The target was a YdhG-like domain-containing protein from the marine bacterium Thalassospira. Its binding site spread across several strands, the adjoining loops and part of a helix, presenting many lysines and arginines along with a few aromatic side chains.

Target sequence: MMPPDFATTDVAAKFATYPDKPRQMLLTLRRWIFEIAGDEASVGTLDESLKWGEPAWRPKSGSGITIRADWKEKSPNQVMVFFDCKTDLIDRTRSLLSADLTCEGNRAIILPIDTPLPEAALKTALGWALTYHRDRKAKAS

The starting design was a 65-residue minibinder that met this surface with two helices and the loop that followed them.

Starting binder sequence: NENESEAERDYRLEERGEELYQAVKRREPLTAEEVEELRELRKYYGGPEVEGYDAILALAQSLIQ

Backbone model:
């Protein structure tokens, strides 16, 4: 499945700044985020932008939270996925997916650049982010 | 009482945080209240807790008018 073209020139430019290996990992994450959104009717269209200088994806429907992902020169051997720290998503990831995913603090999933991306686990966590508000509304009923 | 969903509130606060972040990057003057707002929004919606992003808060403090 081919992901869409970058929504803005500034997101495209940001991706162009990454070294080859982290860039390819971030492109794979981007593709999976769009695939999950396309496969979930309640998610649908994503807003793609930079938030705080980081690539970011947010469901236009309001179904979920913003996912951000980045590579930081200060931590060159990893890519990071960030979820809003007001959510329980990092705690949930740590609790349920720790066999495949490492989390840092209350905000980040850490993905070492010399390790293959754990597709199934990562898609699970990304899916939770993209449906976060929908799922909370369902639980409140 | 605003008639705002949880998702709409998240969007609004995220956009407000980005607005203040960009103002700091452009070296625009901020009020002391806006700097405190940025600090709070950074905590929940902003960038990671790393040295480079602490520099943004220090810069914001220096821009208070």
């Amino acid at each position: 499945m081919m992901p869409p073209d970058f929504a803005t020139t500034d997101v495209a430019a940001k991706f162009a700044t990454y070294p080859d290996k982290p860039r390819q990992m971030l492109l794979t994450l981007r593709r999976w985020i769009f695939e999950i959104a396309g496969d979930e009717a309640s998610v649908g269209t994503l807003d793609e932008s930079l938030k705080w200088g980081e690539p970011a994806w947010r469901p236009k429907s309001g179904s979920g939270i913003t996912i951000r992902a980045d590579w930081k020169e200060k931590s060159p051997n990893q890519v990071m996925v960030f979820f809003d720290c007001k959510t329980d998503l990092i705690d949930r990831t740590r609790s349920l997916l720790s066999a495949d995913l490492t989390c840092e603090g209350n905000r980040a999933i850490i993905l070492p650049i010399d390790t293959p991306l754990p597709e199934a686990a990562l898609k699970t966590a990304l899916g939770w982010a993209l449906t976060y508000h929908r799922d909370r509304k369902a639980k409140a009923s | 009482n605003e008639n705002e969903s949880e998702a709409e509130r998240d969007y609004r606060l995220e956009e407000r945080g980005e607005e203040l972040y960009q103002a700091v990057k452009r070296r625009e003057p901020l009020t002391a209240e806006e700097v405190e707002e940025l600090r709070e929004l950074r905590k929940y919606y902003g960038g990671p807790e790393v040295e480079g992003y602490d520099a943004i808060l220090a810069l914001a403090q220096s821009l208070i008018q």

All structures here were predicted, and every verdict on binding came from a computed assessment of their interfaces rather than from measurement. Each candidate was made from, and compared with, the best design up to that point, called the reference.

The first candidate had threonine in place of Glu6 and leucine in place of Glu14, both in the first helix. Glu6 had rested against target His133 and formed a salt bridge with target Arg136, while Glu14 had paired with target Arg58 and hydrogen-bonded to target Thr66. The mutations were predicted to diminish binding greatly, and the binder could no longer be placed reliably. Losing two acids opposite arginines was a plausible cause, although their effects could not be separated.

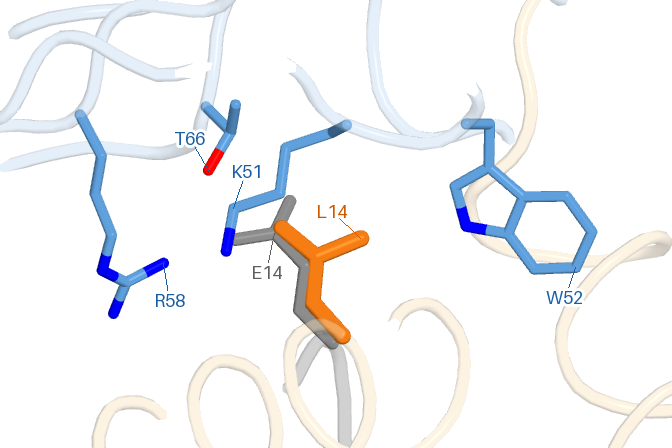
Leucine (orange) in place of Glu14 (gray) near target Lys51, Trp52, Arg58 and Thr66 (blue), with the candidate laid onto the reference pose. Here and below, any dashes link polar atoms that lie close in one sampled model; the text counts only contacts that most of the models share.

Glutamine in place of Glu14 altered only the residue that engaged target Arg58 and Thr66. This was predicted to diminish binding. The hydrogen bond survived, but the salt bridge did not. Because glutamine has nearly the shape of glutamate, the missing charge was the likely reason.

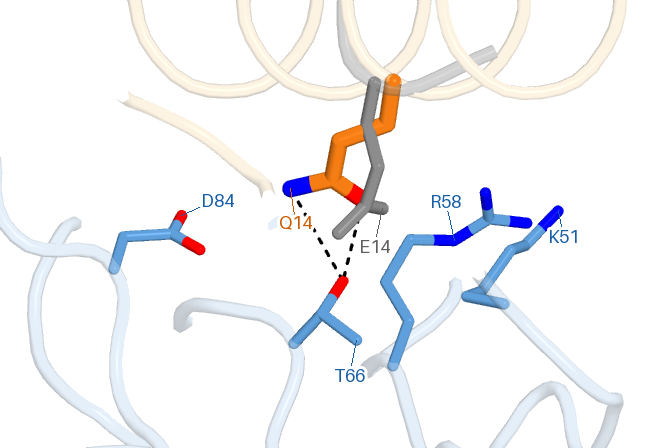
Glutamine in place of Glu14, with target Lys51, Arg58, Thr66 and Asp84.

One helical turn along, leucine took the place of Glu18, which had lain against target Lys51 and hydrogen-bonded to the backbone of target Trp52. Predicted binding diminished. Leucine touched the tryptophan but could not supply the hydrogen bond, and binder Arg42 lost its own contact with that residue. Nonpolar contact seemed a poor exchange for the polar one.

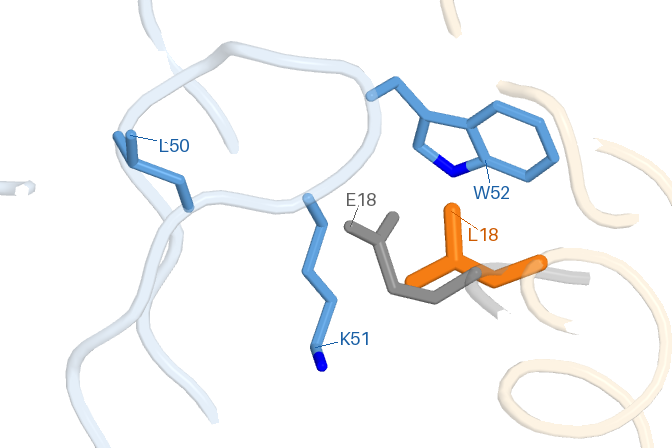
Leucine in place of Glu18, beside target Leu50, Lys51 and Trp52.

In the second helix, lysine was put in place of Leu38, another neighbor of target Trp52. The mutation was predicted to diminish binding sharply. Lysine still reached the tryptophan, and binder Tyr21 gained a contact with target Gly53, so the contacts did not explain the loss. Placing a charge in a largely nonpolar patch may have been costly.

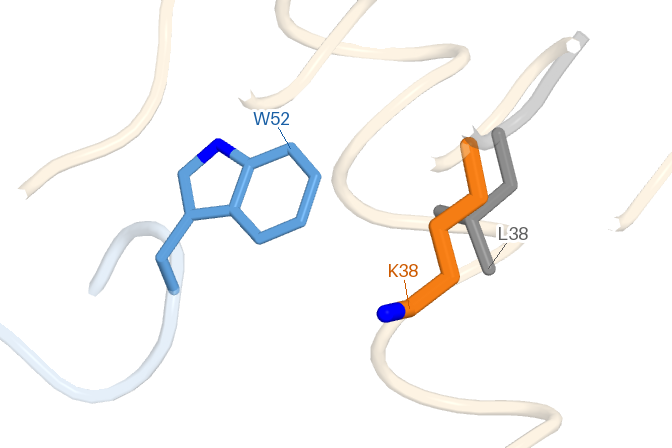
Lysine in place of Leu38, beside target Trp52.

The next candidate combined arginine in place of Glu18 with lysine in place of Arg42. Both original residues had contacted target Trp52, and Glu18 had also touched target Lys51. Computed binding was greatly diminished, and no dependable pose emerged. Arginine could not accept a hydrogen bond as glutamate had and might have repelled the target lysine, though the mutation at position 42 may also have contributed.

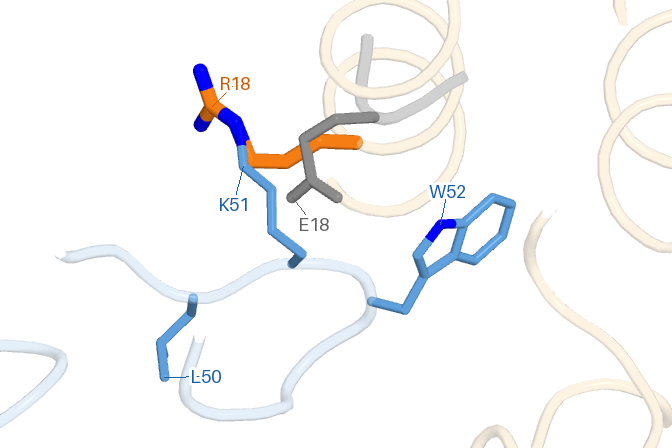
Arginine in place of Glu18, with target Leu50, Lys51 and Trp52.

Glutamate in place of Tyr45, at the end of the second helix, came with serine in place of Glu49 in the loop. Tyr45 had touched target Asp84 and Lys86 and bonded through its backbone to target Trp52; Glu49 had paired with target Arg107. Together they were predicted to diminish binding. Both new residues only grazed the target, and binder Lys43 and Gly46 lost their backbone hydrogen bonds to target Arg107, suggesting that the whole segment had loosened.

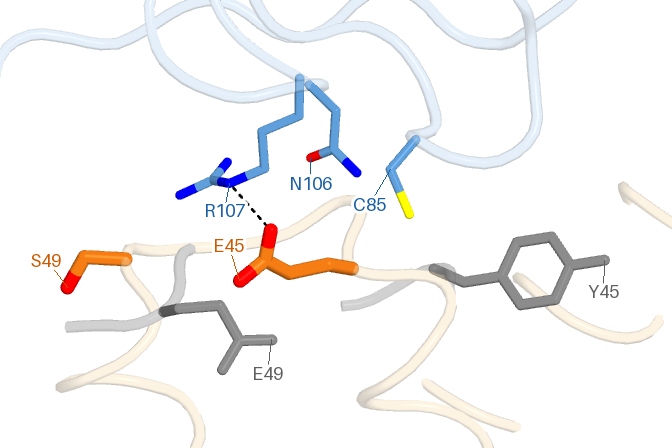
Glutamate in place of Tyr45 and serine in place of Glu49 near target Cys85, Asn106 and Arg107, with the reference laid onto the new pose.

Another candidate carried aspartate in place of Glu15 and tyrosine in place of Lys43, one in each helix. Glu15 had formed a salt bridge with target Lys51, and the backbone of Lys43 had bonded to target Arg107. The pair was predicted to boost binding, and this candidate became the reference. Asp15 bridged both Lys51 and Arg58 of the target, Tyr43 kept the backbone bond, and binder Asp10 settled against target His133. The extra salt bridge and the removal of a lysine near a basic surface could each have helped.

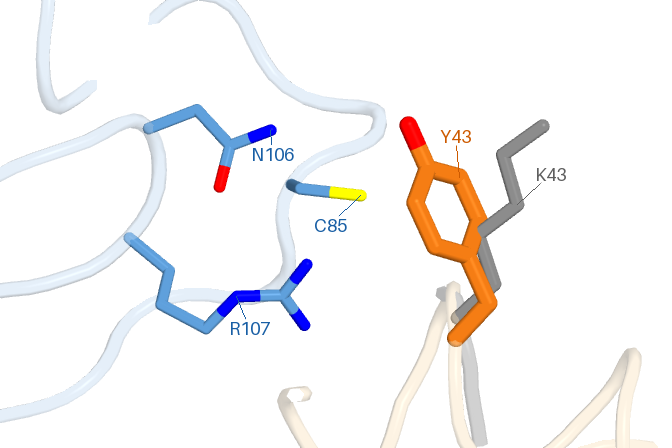
Tyrosine in place of Lys43, with target Cys85, Asn106 and Arg107.

The binder loop then received tryptophan in place of Gly47 and glutamine in place of Tyr53. Gly47 had only brushed target Arg107, and Tyr53 had no consistent partner on the target. Predicted binding was essentially unchanged, so the reference stood. Trp47 lay against target Met80, Phe82, Arg107 and Ala108, while Gln53 remained unengaged and binder Glu51 lost its packing against target Lys74. Any benefit of the added surface was apparently small or offset.

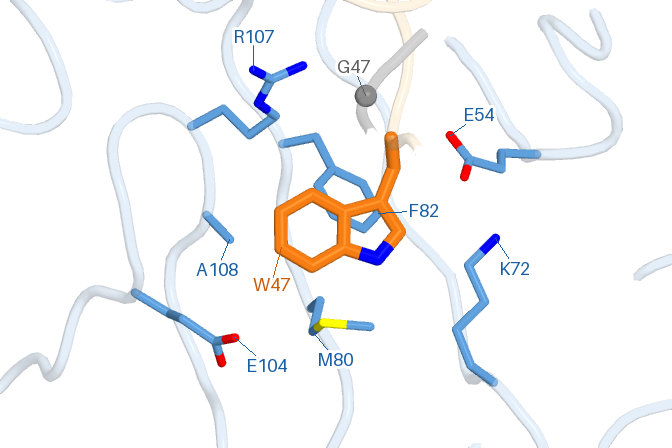
Tryptophan in place of Gly47, among target residues including Met80, Phe82, Arg107 and Ala108.

Tryptophan was next introduced in place of both Asp15, the partner of target Lys51 and Arg58, and Val50, a loop residue touching target Lys72. This was predicted to diminish binding severely. Trp15 lay against target Ser49 and Lys51 without either salt bridge, and binder Ala7, Asp10 and Tyr11 also lost contacts. Since Trp50 retained its partner, the first helix was the likelier source of the loss.

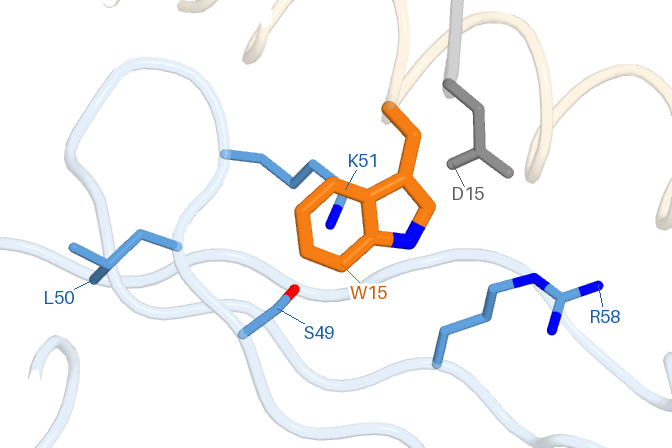
Tryptophan in place of Asp15, with target Ser49, Leu50, Lys51 and Arg58.

Lysine in place of Asp10 was paired with valine in place of Tyr21, both in the first helix. Asp10 had hydrogen-bonded to target His133 while sitting near the like charge of target Asp84, and Tyr21 had leaned on target Trp52. Modelled binding diminished steeply, leaving the binder's position uncertain. Any relief of repulsion was perhaps outweighed by losing the histidine interaction, the aromatic ring or both.

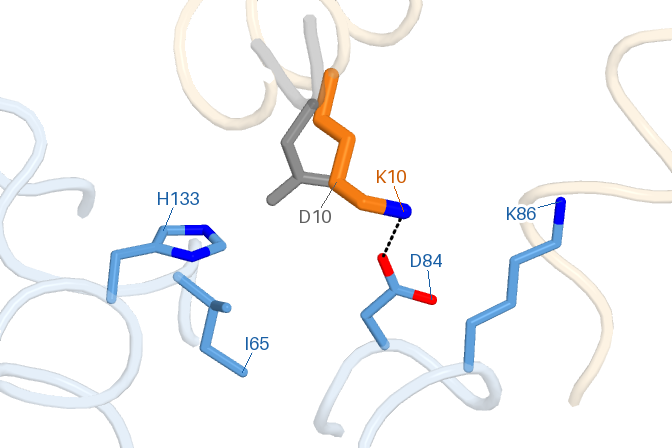
Lysine in place of Asp10, with target Ile65, Asp84, Lys86 and His133.

The following candidate had aspartate in place of Glu6, which had engaged target His133 and Arg136, and phenylalanine in place of Val50, the neighbor of target Lys72. Binding was predicted to stay about the same, and neither mutation was kept. The shorter Asp6 scarcely reached its partners, while Phe50 maintained the lysine contact. The salt bridge at position 6 therefore seemed dispensable, unless phenylalanine had compensated.

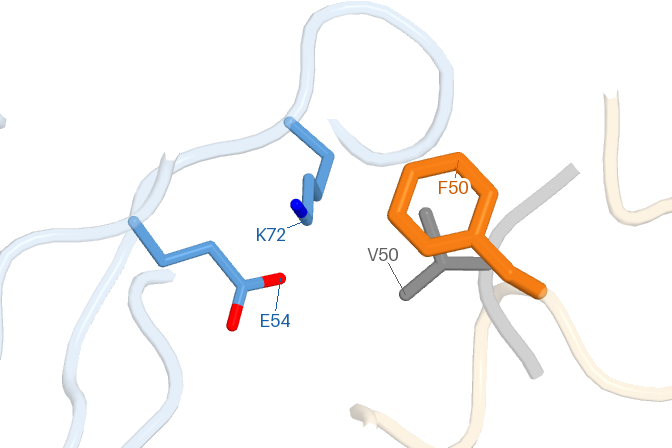
Phenylalanine in place of Val50, near target Glu54 and Lys72.

Threonine in place of Tyr11 and leucine in place of Tyr21 changed two aromatic residues of the first helix. Tyr11 had touched target Arg58 and Gly62 and hydrogen-bonded to the target backbone at Pro59 and Gly64; Tyr21 had touched target Trp52. Predicted binding held level, and the reference was retained. Thr11 kept only the arginine contact, Leu21 still met the tryptophan, and binder Glu49 gained contacts with target Lys72, Met80 and Phe82. Those gains may have balanced the losses, and neither ring appeared essential.

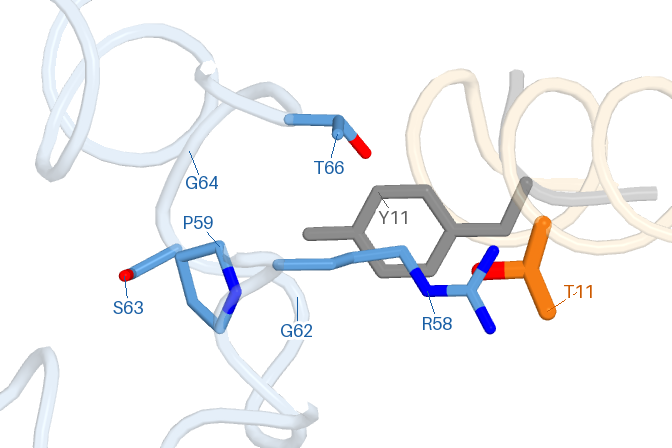
Threonine in place of Tyr11, with target residues including Arg58, Pro59, Gly62 and Gly64.

Serine in place of Asp10 was accompanied by asparagine in place of Leu41 in the second helix. Asp10 had bonded to target His133, whereas Leu41 had only skimmed target Trp52. The combination was predicted to diminish binding. Ser10 lost the hydrogen bond, Asn41 made no lasting contact, and the contacts of binder residues 42 to 45 shifted. The histidine interaction may have been worth the nearby repulsion, but a polar residue at position 41 could also have disturbed the helix.

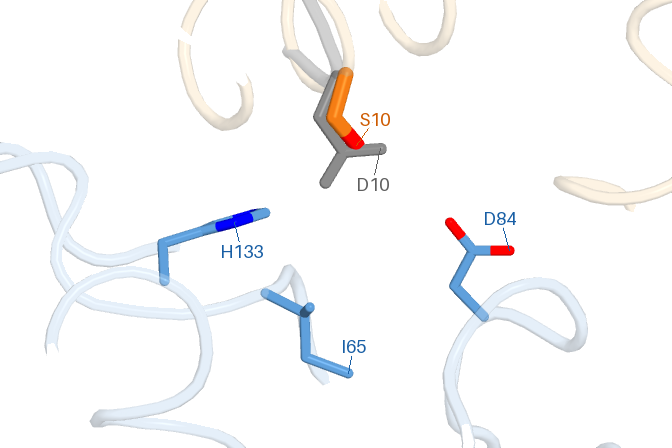
Serine in place of Asp10, near target Ile65, Asp84 and His133.

Next came aspartate in place of Arg9 and asparagine in place of Glu14. Arg9 had sat near the like charge of target Lys86, and Glu14 had held target Arg58 and Thr66. Binding was predicted to diminish greatly. Asp9 found no steady partner, and Asn14 made neither the salt bridge nor the hydrogen bond. This fitted a need for charge, and perhaps reach, at position 14, although the effect of Asp9 was not isolated.

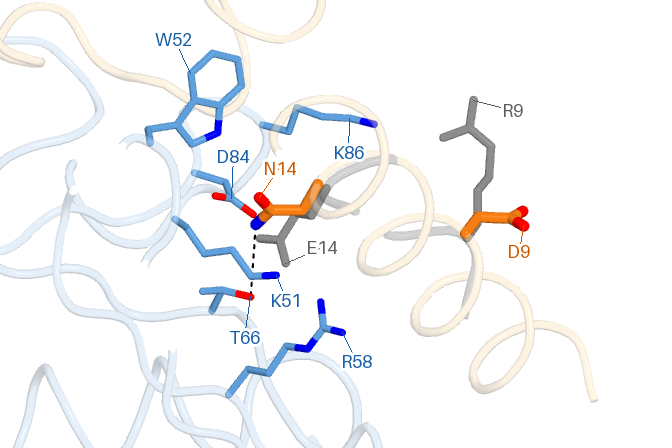
Asparagine in place of Glu14 and aspartate in place of Arg9, with target residues including Arg58, Thr66 and Lys86.

Adjacent positions in the first helix received arginine in place of Gly17 and tyrosine in place of Glu18. Gly17 had lightly touched target Trp52, whose backbone bonded to Glu18. These mutations strongly diminished computed binding. Tyr18 bonded to the backbone of target Leu50 instead, and Arg17 met the tryptophan while binder Leu38 and Arg42 lost it. The larger side chains probably crowded the tryptophan away from the second helix.

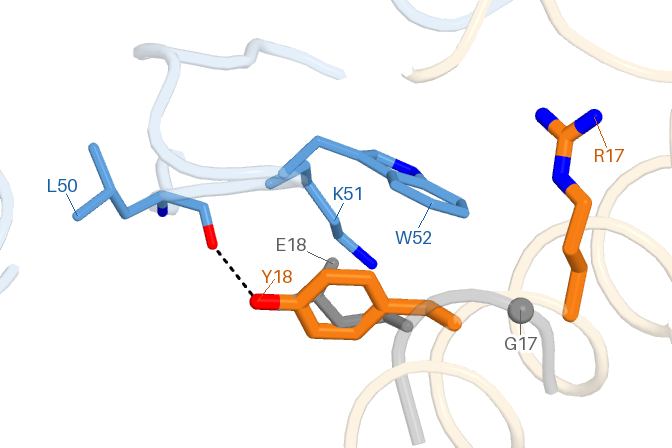
Tyrosine in place of Glu18 and arginine in place of Gly17, beside target Leu50, Lys51 and Trp52.

Valine in place of Leu41 was tried with isoleucine in place of Glu51. Leu41 had made only glancing contact with target Trp52, while Glu51, in the loop, had formed a salt bridge with target Lys74. The prediction was for diminished binding. Val41 rested against the tryptophan, but Ile51 had no stable contact, making the loss of the loop's acid a reasonable, though unproven, explanation.

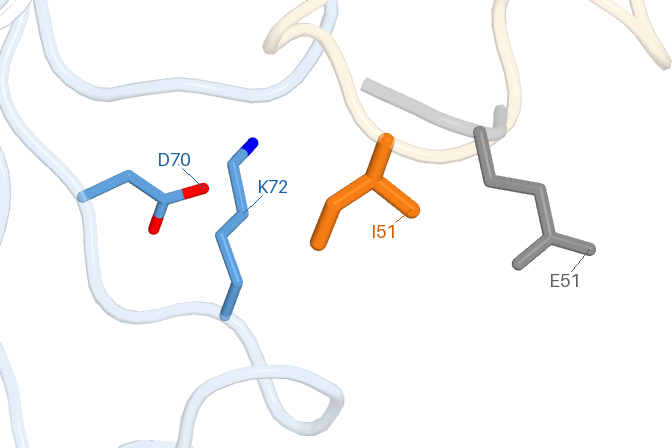
Isoleucine in place of Glu51 near target Asp70 and Lys72, with the reference laid onto the new pose.

Methionine in place of Gly17, at the fringe of target Trp52, was the sole mutation in another candidate. It was predicted to diminish binding. Methionine reached the tryptophan, but binder Arg42 lost contact with it, as had happened with arginine at position 17. Glycine may have been useful for the room it left.

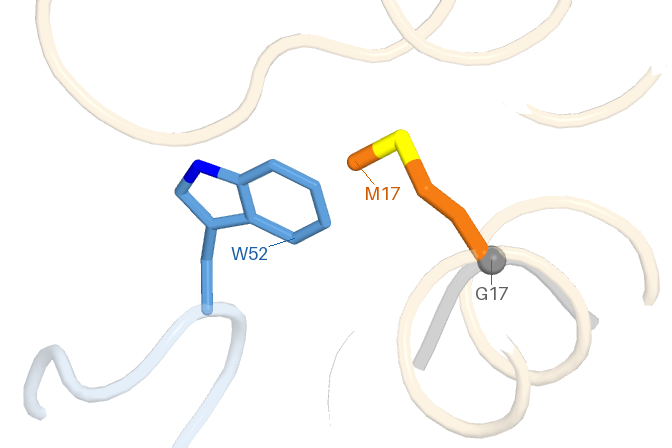
Methionine in place of Gly17, beside target Trp52.

Isoleucine in place of Tyr44, in the second helix, was combined with aspartate in place of Glu51. Tyr44 had lain against target Cys85 and Lys86, and Glu51 had paired with target Lys74. The mutations were predicted to boost binding, and both passed into the reference. Ile44 kept the lysine contact and formed a backbone-to-backbone hydrogen bond with target Cys85, while Asp51 paired with target Arg107. Binder Tyr45 also gained packing against target Trp52. A closer fit of the helix end, the redirected salt bridge or both may have been responsible.

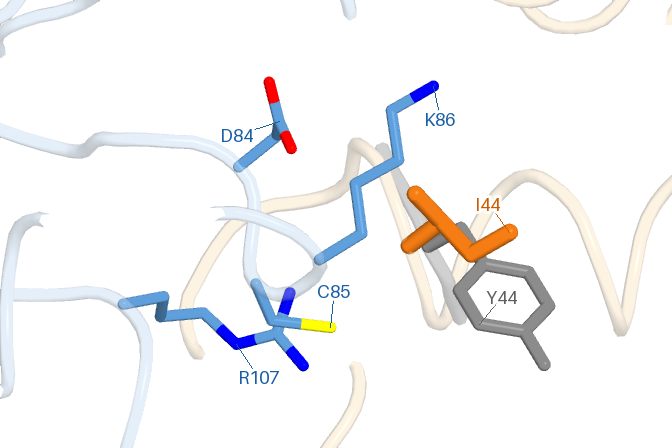
Isoleucine in place of Tyr44, with target Asp84, Cys85, Lys86 and Arg107.

Lysine was then put in place of Ala23, a residue of the first helix with no regular target contact. This was predicted to boost binding, and the candidate became the reference. Lys23 did not engage the target either, and binder Pro48 lost a contact with target Met80, so the interface offered no explanation. An indirect effect on the binder's own structure was possible.

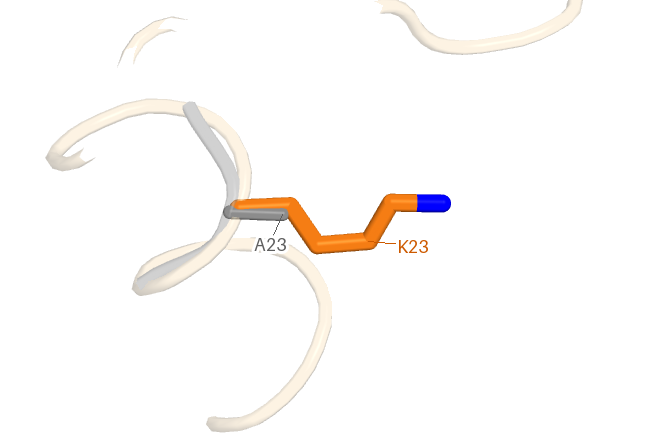
Lysine in place of Ala23, with no target residue near enough to be drawn.

That candidate was the best overall. It carried aspartate in place of Glu15, lysine in place of Ala23, tyrosine in place of Lys43, isoleucine in place of Tyr44 and aspartate in place of Glu51. Together these were predicted to boost binding greatly over the starting design, and the interface was modelled with confidence.

Final binder sequence: NENESEAERDYRLEDRGEELYQKVKRREPLTAEEVEELRELRYIYGGPEVDGYDAILALAQSLIQ

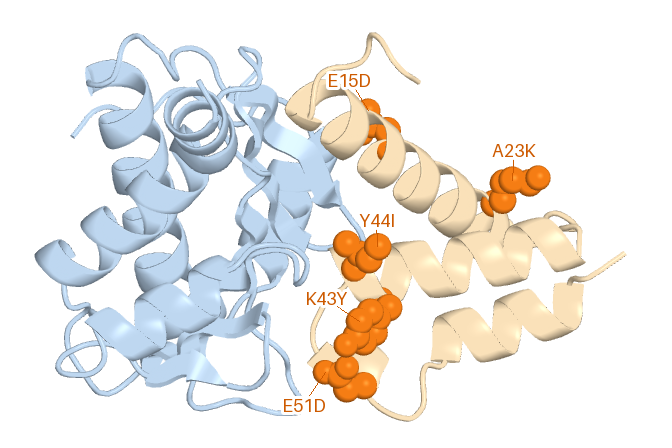
The final complex, with the target in pale blue, the binder in pale orange and side chains that differ from the start as orange spheres.

The predictions favored a first helix with well-placed acids: Glu14 facing target Arg58 and Thr66, Asp15 between target Lys51 and Arg58, Glu18 at the backbone of target Trp52, and Asp10 at target His133. The evidence was clearest for Glu14 and Glu18, each of which was mutated alone. Around the target's tryptophan, they favored nonpolar Leu38, a small residue at position 17 and tyrosine or leucine at position 21, with binder Arg42 and Tyr45 completing the enclosure.

Where the second helix ran into the loop, the favored design used the backbone of residues 43 to 46 to bond with target Trp52, Arg68, Cys85 and Arg107. Binder Tyr43 also bonded to target Asn106, Ile44 rested against target Lys86, and Asp51 supplied an acid for target Arg107. Binder positions 6, 11, 47, 50 and 53 each tolerated at least one substitution, and added contact did not by itself boost predicted binding. The predictions weighed against removing or reversing the central acids, placing a lysine at position 38, crowding the target's tryptophan, or loosening the backbone hydrogen bonds at the end of the second helix.